# Designing an antibody Fv against a DUF167 domain

How can a binder grip a surface that mixes acidic, basic and hydrophobic side chains without burying a charge unpaired? That is the problem posed by this site, a set of strands and a short loop on a DUF167 domain-containing protein from an unclassified Verrucomicrobium.

Target sequence: MGDDSVNVACKVTPNARRSEIIGWGADEQGRRVLLVKLAAPALEGKANKELVRFLAEWLGCAKGEVSLLRGDTSRTKLLQVPATAQERLQEV

Starting Fv: VH: EVKLDETGGGLVQPGRPMKLSCVASGFTFSETAMNWVRQSPEKGLEWVAQIQLLDGFPETYYSDSVKGRFTISRDDSKSSVYLQMNNLRVEDMGIYYCTGFDDDYDYWGQGTSVTVSS VL: DVVMTQTPLSLPVSLGDQASISCRSSQSSLKKILSYLFRWYLQKPGQSPKVLIYKASNRASGVPDRFSGSGSGTDFTLKISRVEAEDLGVYFCSQQVEGLLTFGGGTKLEIK

Computed backbone of the complex, before any changes:
């Protein structure tokens, strides 16, 4: 798992009509983040679950291969994804 | 008061290495993405590299012109950012700035000069 | 690749004139996603760049109200209502595009 995974910083916008990868952007601290809209309520538990589900679907991997490491209540969320996702993430 | 102090510049021959350092104070260093930006008369301001820290994990990004030759790193216990520059070329010459910013503030050092000359 | 184009490259003025500087982004996919952490900097001779405007329109601390920034998306403008001698120098625009810093080529504001 460890060497076979990479981390992705995401900034999420909940309450969207559909879940969607917007593209790469920056957060308030100048960090590079993947901007993601989520079709889920702003409640952190629901938005976090949809983020994991949606990224796994978009990356074409199992939900168990995507985990939220940090950011249950933070503006920037850190996710761990399979290392094979790097190529897909570069194509955003 | 925010302060960024770059050091380590000077005269270097092509093909040789050089390491730049930047010491930061006056802001939350561990939360801020840090960058090296260089300036030359020919190219103006040019982004070189970025390092960011998320949950203790560093992530780094490099411009295509320096990939494989330069390494950005940080030491949060010393509030410092470094740029290891290997195999320097004449086109790498310029003033190198350490920078960071958030929504409300931009942080720039005074720069350190790198001269690459045979 | 996003190219940020500043116009004009050189802007000769008389003191007291109004000045206007433009910065435009061009990229085939640009209209889909833009980071809007847009900034204007002034660099005086022998100094590092100093931020004038952040978030496209907000004046940084200590910046006089004769400076104003406007625009969004791909087009941004810096306006100086009455140029003073201390305003002379090179102006740069910058934003993060796909999360990484980019810079315009600069506009030199100088006495005519």
């Amino acid at each position: 798992m460890g060497d076979d995974s990479v981390n992705v910083a995401c900034k999420v916008t909940p309450n969207a009509r559909r879940s969607e990868i917007i593209g790469w952007g920056a957060d308030e601290q100048g960090r590079r983040v993947l901007l993601v809209k989520l079709a889920a309520p702003a409640l952190e538990g629901k938005a976090n679950k949809e983020l994991v589900r949606f990224l796994a679907e978009w990356l074409g991997c199992a939900k168990g291969e995507v985990s939220l490491l940090r950011g249950d209540t933070s503006r920037t969320k850190l996710l761990q994804v399979p290392a094979t996702a790097q190529e897909r993430l570069q194509e955003v | 008061e925010v302060k960024l102090d770059e050091t380590g510049g000077g005269l270097v021959q092509p093909g040789r290495p050089m390491k730049l350092s930047c010491v930061a104070s006056g802001f939350t260093f561990s939360e801020t993405a840090m960058n090296w930006v260089r300036q030359s008369p020919e190219k103006g301001l040019e982004w070189v590299a970025q390092i960011q820290l998320l949950d203790g994990f560093p992530e780094t990004y490099y411009s295509d012109s320096v990939k494989g030759r330069f390494t950005i790193s940080r030491d949060d216990s010393k509030s410092s950012v470094y740029l290891q520059m290997n195999n320097l070329r004449v086109e790498d010459m310029g003033i190198y700035y350490c920078t960071g910013f958030d929504d409300d503030y931009d942080y720039w050092g005074q720069g350190t000069s790198v001269t690459v000359s045979s | 690749d996003v190219v940020m184009t500043q116009t004009p490259l050189s802007l000769p003025v008389s003191l007291g004139d109004q000045a206007s500087i433009s910065c435009r982004s061009s990229q085939s996919s640009l209209k889909k996603i833009l980071s809007y952490l847009f900034r204007w900097y002034l660099q005086k001779p022998g100094q590092s760049p100093k931020v004038l405007i952040y978030k496209a329109s907000n004046r940084a601390s200590g910046v006089p109200d004769r400076f104003s920034g406007s625009g969004s998306g791909t087009d941004f403008t810096l306006k100086i209502s009455r140029v003073e001698a201390e305003d002379l120098g090179v102006y740069f625009c910058s934003q993060q595009v796909e999360g990484l810093l980019t810079f315009g080529g600069g506009t030199k504001l100088e006495i005519k």

HC and LC denote the binder's heavy and light chains, each numbered sequentially, and residues with no chain label are the target's. Each candidate is built on the incumbent, the best design so far, and compared with it. All structures and outcomes here come from modelling, and none has been checked by experiment.

## 1. LC E98D

LC Glu98, in CDR-L3, makes a hydrogen bond involving backbone with Arg32. Shortening it to aspartate comes out ahead in the prediction, and the mutation is kept. LC Asp98 makes the same bond, so the contacts leave the gain unexplained, though a shorter acid may be easier to order beside the arginine.

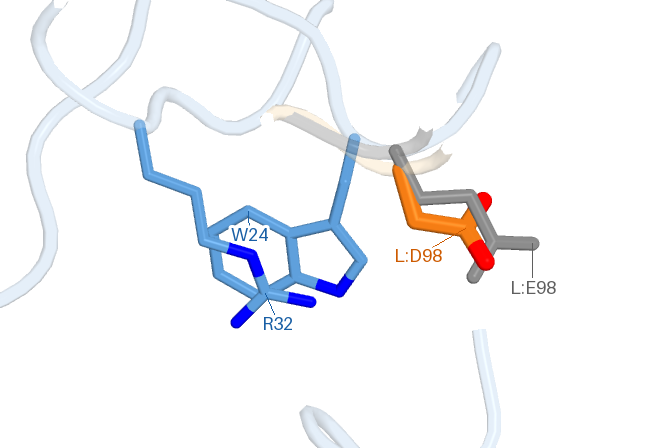
LC E98D near Trp24 and Arg32, with the old side chain gray, the new one orange and target residues blue. The close-ups each come from a single predicted structure, whose polar contacts are dashed; the text counts only contacts that most of the models share.

## 2. HC L53T, LC K31S, LC I33Y

HC Leu53 in CDR-H2 grazes Arg31. In CDR-L1, LC Ile33 brushes Leu35 and LC Lys31 has no stable partner. The candidate finishes about level, so the incumbent stays.

LC Tyr33 packs against Ile22 and Lys37, while the other two replacements add no contact. HC Asp55 and HC Phe57 gain hydrogen bonds with Asn7, but HC Ala33 loses Gln29 and Gly30, and HC Leu54 leaves Leu78. Gains and losses may cancel.

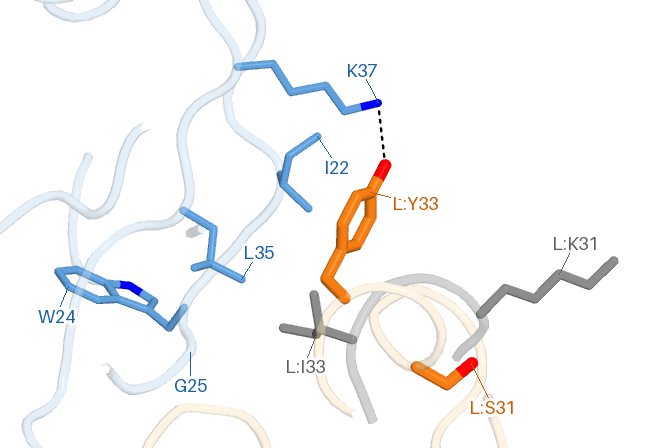
LC I33Y and LC K31S with Ile22, Leu35 and Lys37.

## 3. HC E31D, LC G99P, LC L100S

HC Glu31 in CDR-H1 lightly touches Gln29 and Arg31. In CDR-L3, LC Gly99 skims Trp24 through Ala26 and Arg32, and LC Leu100 rests on Arg32. The prediction puts this candidate far behind, with no reliable binding pose. Proline may distort the loop, although the three mutations cannot be judged separately.

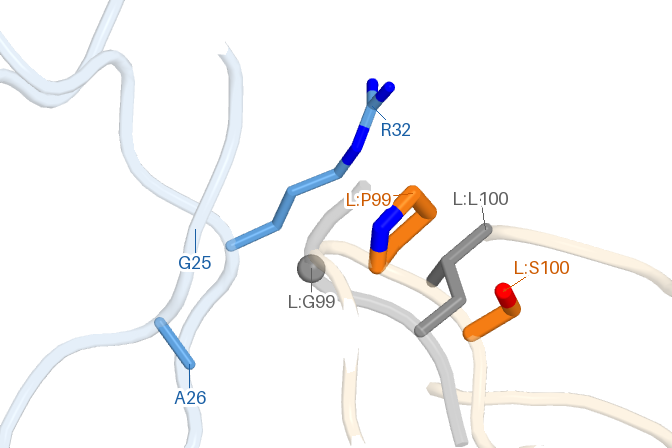
Overlay of LC G99P and LC L100S near Gly25, Ala26 and Arg32.

## 4. HC A33Y, LC D98E

HC Ala33 in CDR-H1 pairs its backbone with that of Gln29 and packs on Gly30 and Arg31. LC Asp98 hydrogen-bonds with Arg32. Together the mutations fall far behind, and the docking becomes uncertain. The starting design accommodates LC Glu98, so tyrosine is the likelier cause: its ring probably cannot fit where the backbones approach so closely.

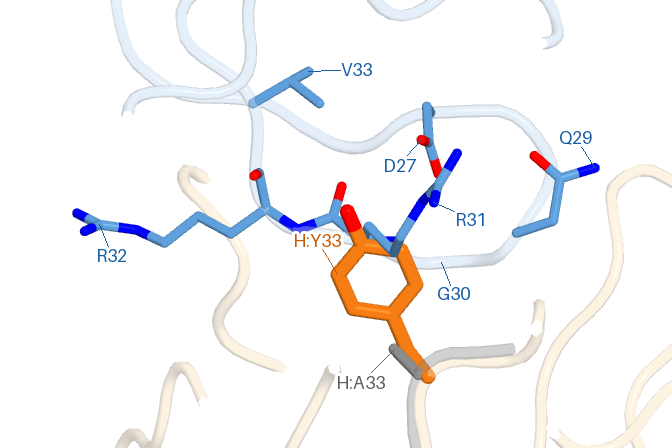
Overlay of HC A33Y beside Gln29, Gly30 and Arg31.

## 5. HC E31N, HC F101H, LC D98W

HC Glu31 sits at the edge of Gln29 and Arg31, HC Phe101 in CDR-H3 grazes Glu28 through Gly30, and LC Asp98 bonds with Arg32. This combination comes out far behind, without a dependable pose. Replacing a small acid beside arginine with a bulky indole is one plausible cause, but the HC mutations may contribute.

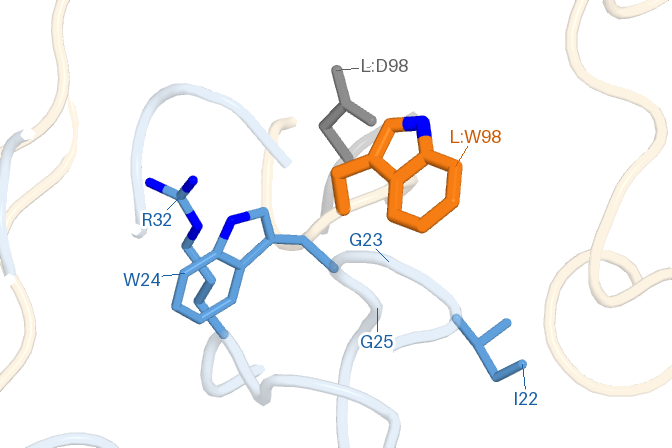
LC D98W with Trp24, Gly25 and Arg32.

## 6. HC L53T, HC G56L, LC I33Y

HC Leu53 has slight contact with Arg31, as LC Ile33 does with Leu35, and HC Gly56 in CDR-H2 touches nothing consistently. The candidate comes out ahead and becomes the incumbent.

HC Leu56 packs on Ala9 and Arg31, HC Thr53 on Arg31, and LC Tyr33 on Ile22 and Lys37. HC Asp55 and HC Phe57 gain hydrogen bonds with Asn7, while contacts with Arg70 and Leu78 are lost. Candidate 2 shares two of these mutations, which points to the leucine, though that candidate also carries LC K31S. Leucine suits a patch formed by alanine's methyl and arginine's aliphatic stem.

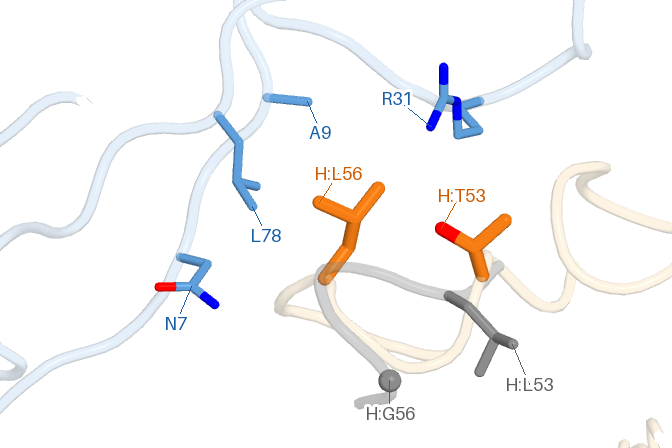
Overlay of HC G56L and HC L53T with Asn7, Ala9 and Arg31.

## 7. HC T32L, LC G99F

HC Thr32 in CDR-H1 hydrogen-bonds to Gln29, and LC Gly99 lies lightly against Trp24 through Ala26 and Arg32. The pair lands far behind in the prediction. No trustworthy pose emerges, perhaps because leucine lacks threonine's hydroxyl or because a phenyl ring crowds the space around glycine.

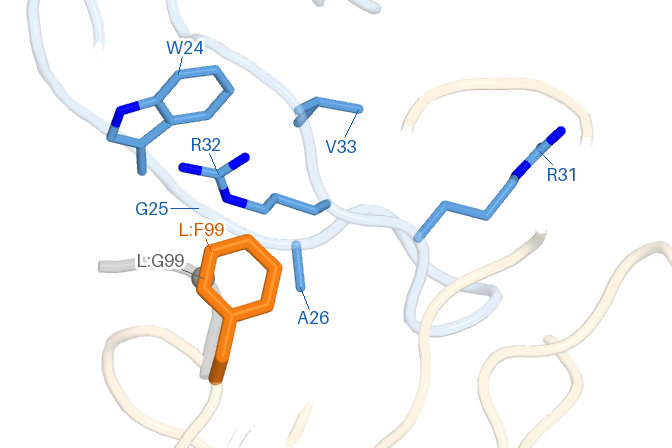
LC G99F near Trp24, Ala26 and Arg32.

## 8. HC F101L, LC L37F

HC Phe101 now packs on Gln29 and Gly30, while LC Leu37 in CDR-L1 packs on Ala26. Swapping the residue types leaves the candidate far behind, with its placement unresolved. Both positions stay hydrophobic, so shape probably matters: a flat ring may suit the exposed backbone at glycine yet crowd the alanine.

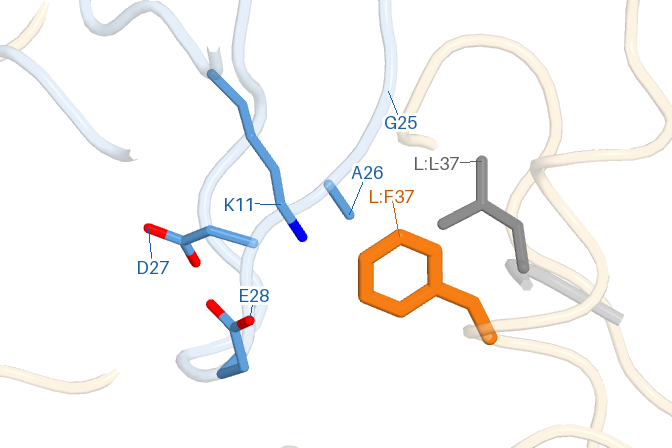
LC L37F with Lys11, Ala26 and Asp27.

## 9. HC D103F, HC D104L, LC L100I

HC Asp103 and HC Asp104 in CDR-H3 both make backbone-to-backbone hydrogen bonds with Glu28, and the latter also packs on it. LC Leu100 now only brushes Arg32. The result is far behind the incumbent, with no convincing pose. Large hydrophobic groups may suit this polar loop poorly or disturb the backbone pairing.

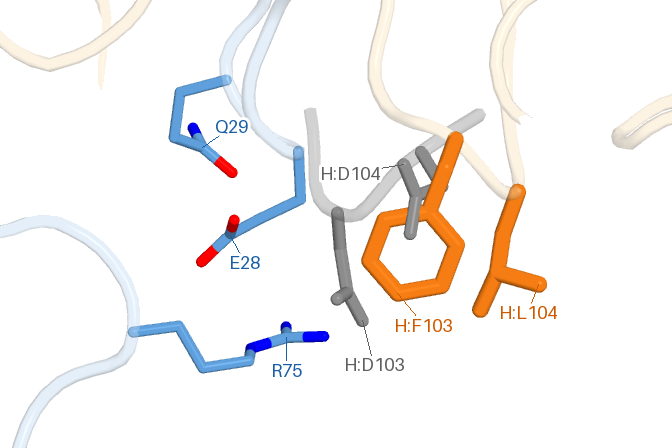
Overlay of HC D103F and HC D104L beside Glu28 and Gln29.

## 10. HC L56D, LC L37I, LC L100E

HC Leu56 covers Ala9 and Arg31, LC Leu37 meets Ala26, and LC Leu100 grazes Arg32. In the prediction, this trio trails by a wide margin and cannot be placed reliably. The new acids lie near arginines, but charge attraction may not repay lost nonpolar packing. The altered branching at LC Ile37 could also matter.

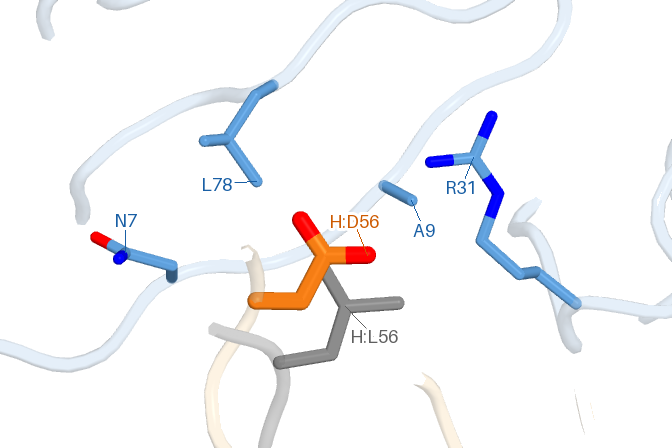
Overlay of HC L56D with Asn7, Ala9 and Arg31.

## 11. HC P58S, LC G99T

HC Pro58 in CDR-H2 has no lasting target contact, and LC Gly99 only skims its neighbours, including Arg32. This candidate comes out ahead, and both mutations carry forward.

LC Thr99 packs on Arg32, while HC Ser58 stays clear of the target. HC Gln52 gains a hydrogen bond to the Gly30 backbone, HC Asp55 reaches Leu78 and HC Leu56 reaches Val8. HC Phe57 loses its backbone bond with Asn7, and HC Ala33 leaves Arg31. Threonine may fill a modest gap, or removing proline may let CDR-H2 resettle.

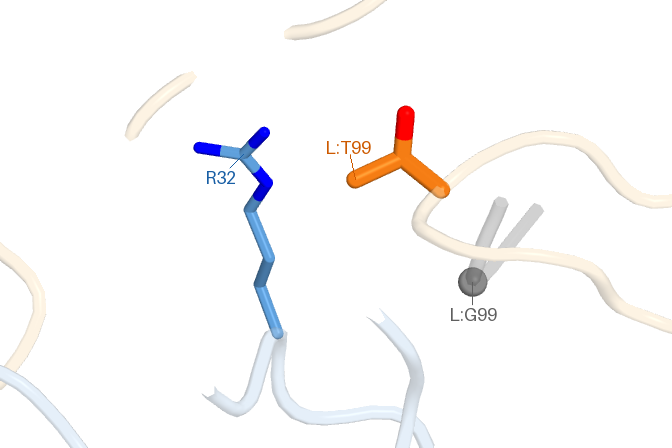
Overlay of LC G99T beside Arg32.

## 12. HC L56N, LC T99K

HC Leu56 spans Asn7 through Ala9 and Arg31, and LC Thr99 rests on Arg32. Their replacements come out far behind, leaving the pose in doubt. Asparagine puts a polar amide on a largely nonpolar patch, and lysine brings positive charge next to arginine. Either could be responsible.

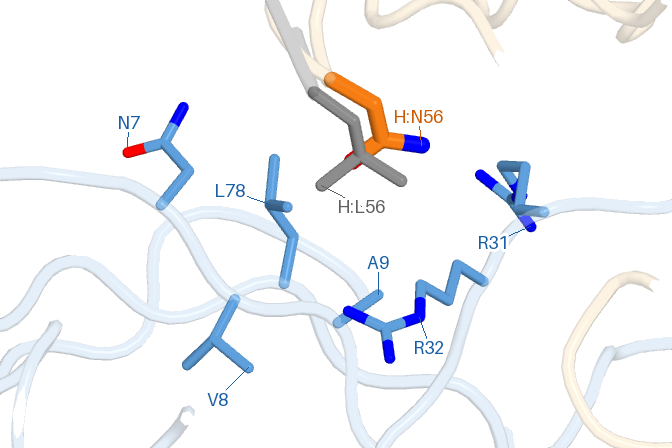
Overlay of HC L56N with Val8, Ala9 and Arg31.

## 13. HC L56A, HC D103N, LC L30Y

HC Leu56 covers the same patch, HC Asp103 pairs with the Glu28 backbone, and LC Leu30 in CDR-L1 packs on Ile22. The prediction places the candidate far behind and finds no secure pose. Alanine may be too short to replace leucine's packing, although each loss of HC Leu56 comes with other mutations.

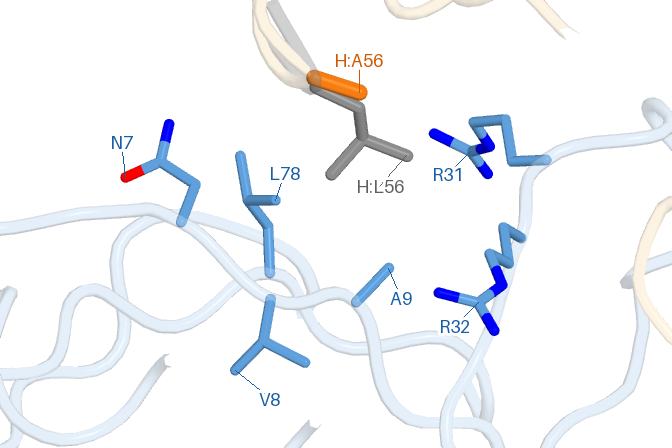
Overlay of HC L56A with Asn7, Ala9 and Arg31.

## 14. HC F57S, HC D103G, LC S35T

HC Phe57 in CDR-H2 packs on Val6 and Asn7, HC Asp103 bonds to the Glu28 backbone, and LC Ser35 in CDR-L1 has no steady partner. The candidate moves ahead in the prediction and takes over as incumbent.

Neither HC Ser57 nor LC Thr35 holds a target contact, while HC Gly103 keeps the backbone bond. Removing an acid near Glu28 may ease repulsion. Candidates 9 and 13 also remove it, however, so glycine's size, its flexibility or the accompanying mutations may matter too.

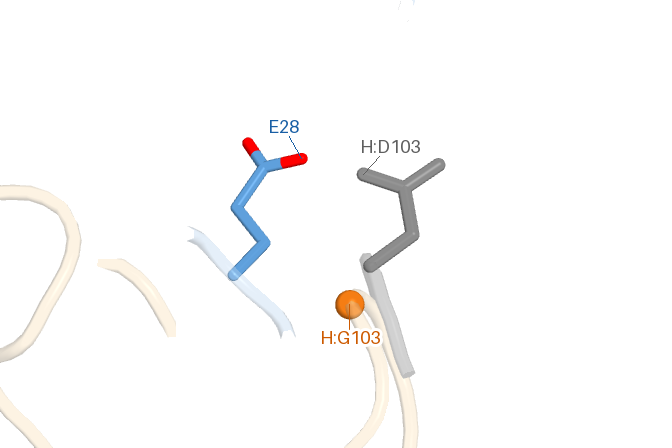
HC D103G beside Glu28.

## 15. HC L54P, LC S29H

Neither HC Leu54 in CDR-H2 nor LC Ser29 in CDR-L1 touches the target consistently. The prediction is essentially a tie, and the incumbent remains. HC Pro54 gains no partner and LC His29 only brushes Ile22, which suggests that both are peripheral.

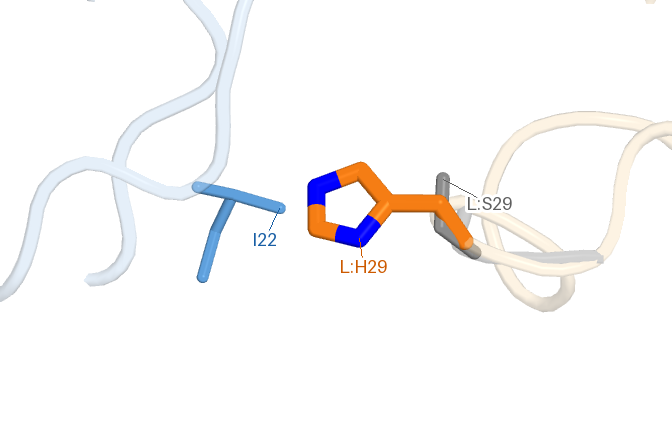
LC S29H near Ile22.

## 16. LC L100R

LC Leu100 has by now no stable contact with the target. Arginine comes out about even and is not adopted. It finds no partner either, so this position appears tolerant in the current pose.

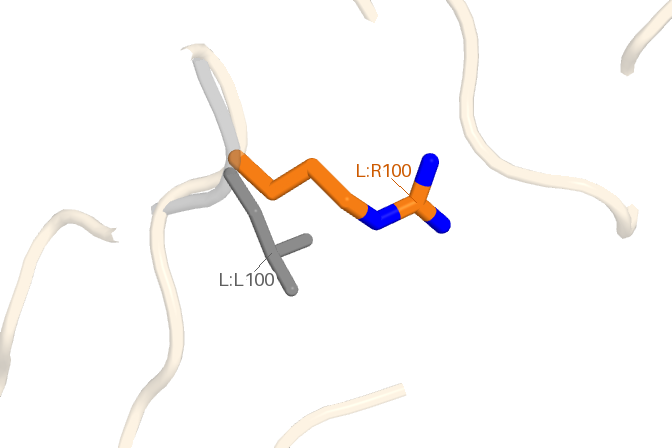
LC L100R, with no target residue close enough to draw.

## The resulting design

Candidate 14 is the best overall, far ahead of the start in the prediction and with a confidently modelled interface. It carries HC L53T, G56L, F57S, P58S and D103G, with LC I33Y, S35T, E98D and G99T.

Final Fv: VH: EVKLDETGGGLVQPGRPMKLSCVASGFTFSETAMNWVRQSPEKGLEWVAQIQTLDLSSETYYSDSVKGRFTISRDDSKSSVYLQMNNLRVEDMGIYYCTGFDGDYDYWGQGTSVTVSS VL: DVVMTQTPLSLPVSLGDQASISCRSSQSSLKKYLTYLFRWYLQKPGQSPKVLIYKASNRASGVPDRFSGSGSGTDFTLKISRVEAEDLGVYFCSQQVDTLLTFGGGTKLEIK

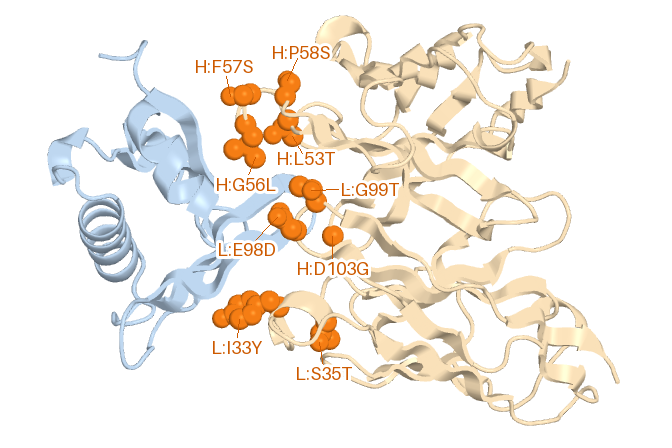
The final complex, with the target pale blue, the binder pale orange and the mutated side chains as orange spheres.

## What the target wants

The predictions favor close backbone pairing with the target's loop: small residues at HC Ala33 and HC Gly103 bond to Gln29 and Glu28, and the flat ring of HC Phe101 covers Gln29 and Gly30. The amide of HC Gln52 bonds to the backbone of Gly30 and Arg32.

They also favor packing against the arginines, with HC Thr53 and the hydrophobic HC Leu56 on Arg31 and the compact LC Thr99 on Arg32. Short acids supply salt bridges, LC Asp98 with Arg32 and HC Asp55 with Arg70. CDR-L1 adds aliphatic and aromatic surface: LC Leu30 and LC Tyr33 on Ile22, LC Leu37 on Ala26, and LC Tyr36 against Lys11, Asp27 and Glu28.

The mutations to avoid, judging from combinations that cannot fix individual blame, are large rings at HC 33, HC 103, LC 37, LC 98 or LC 99, proline or lysine at LC 99, and polar or very small residues at HC 56.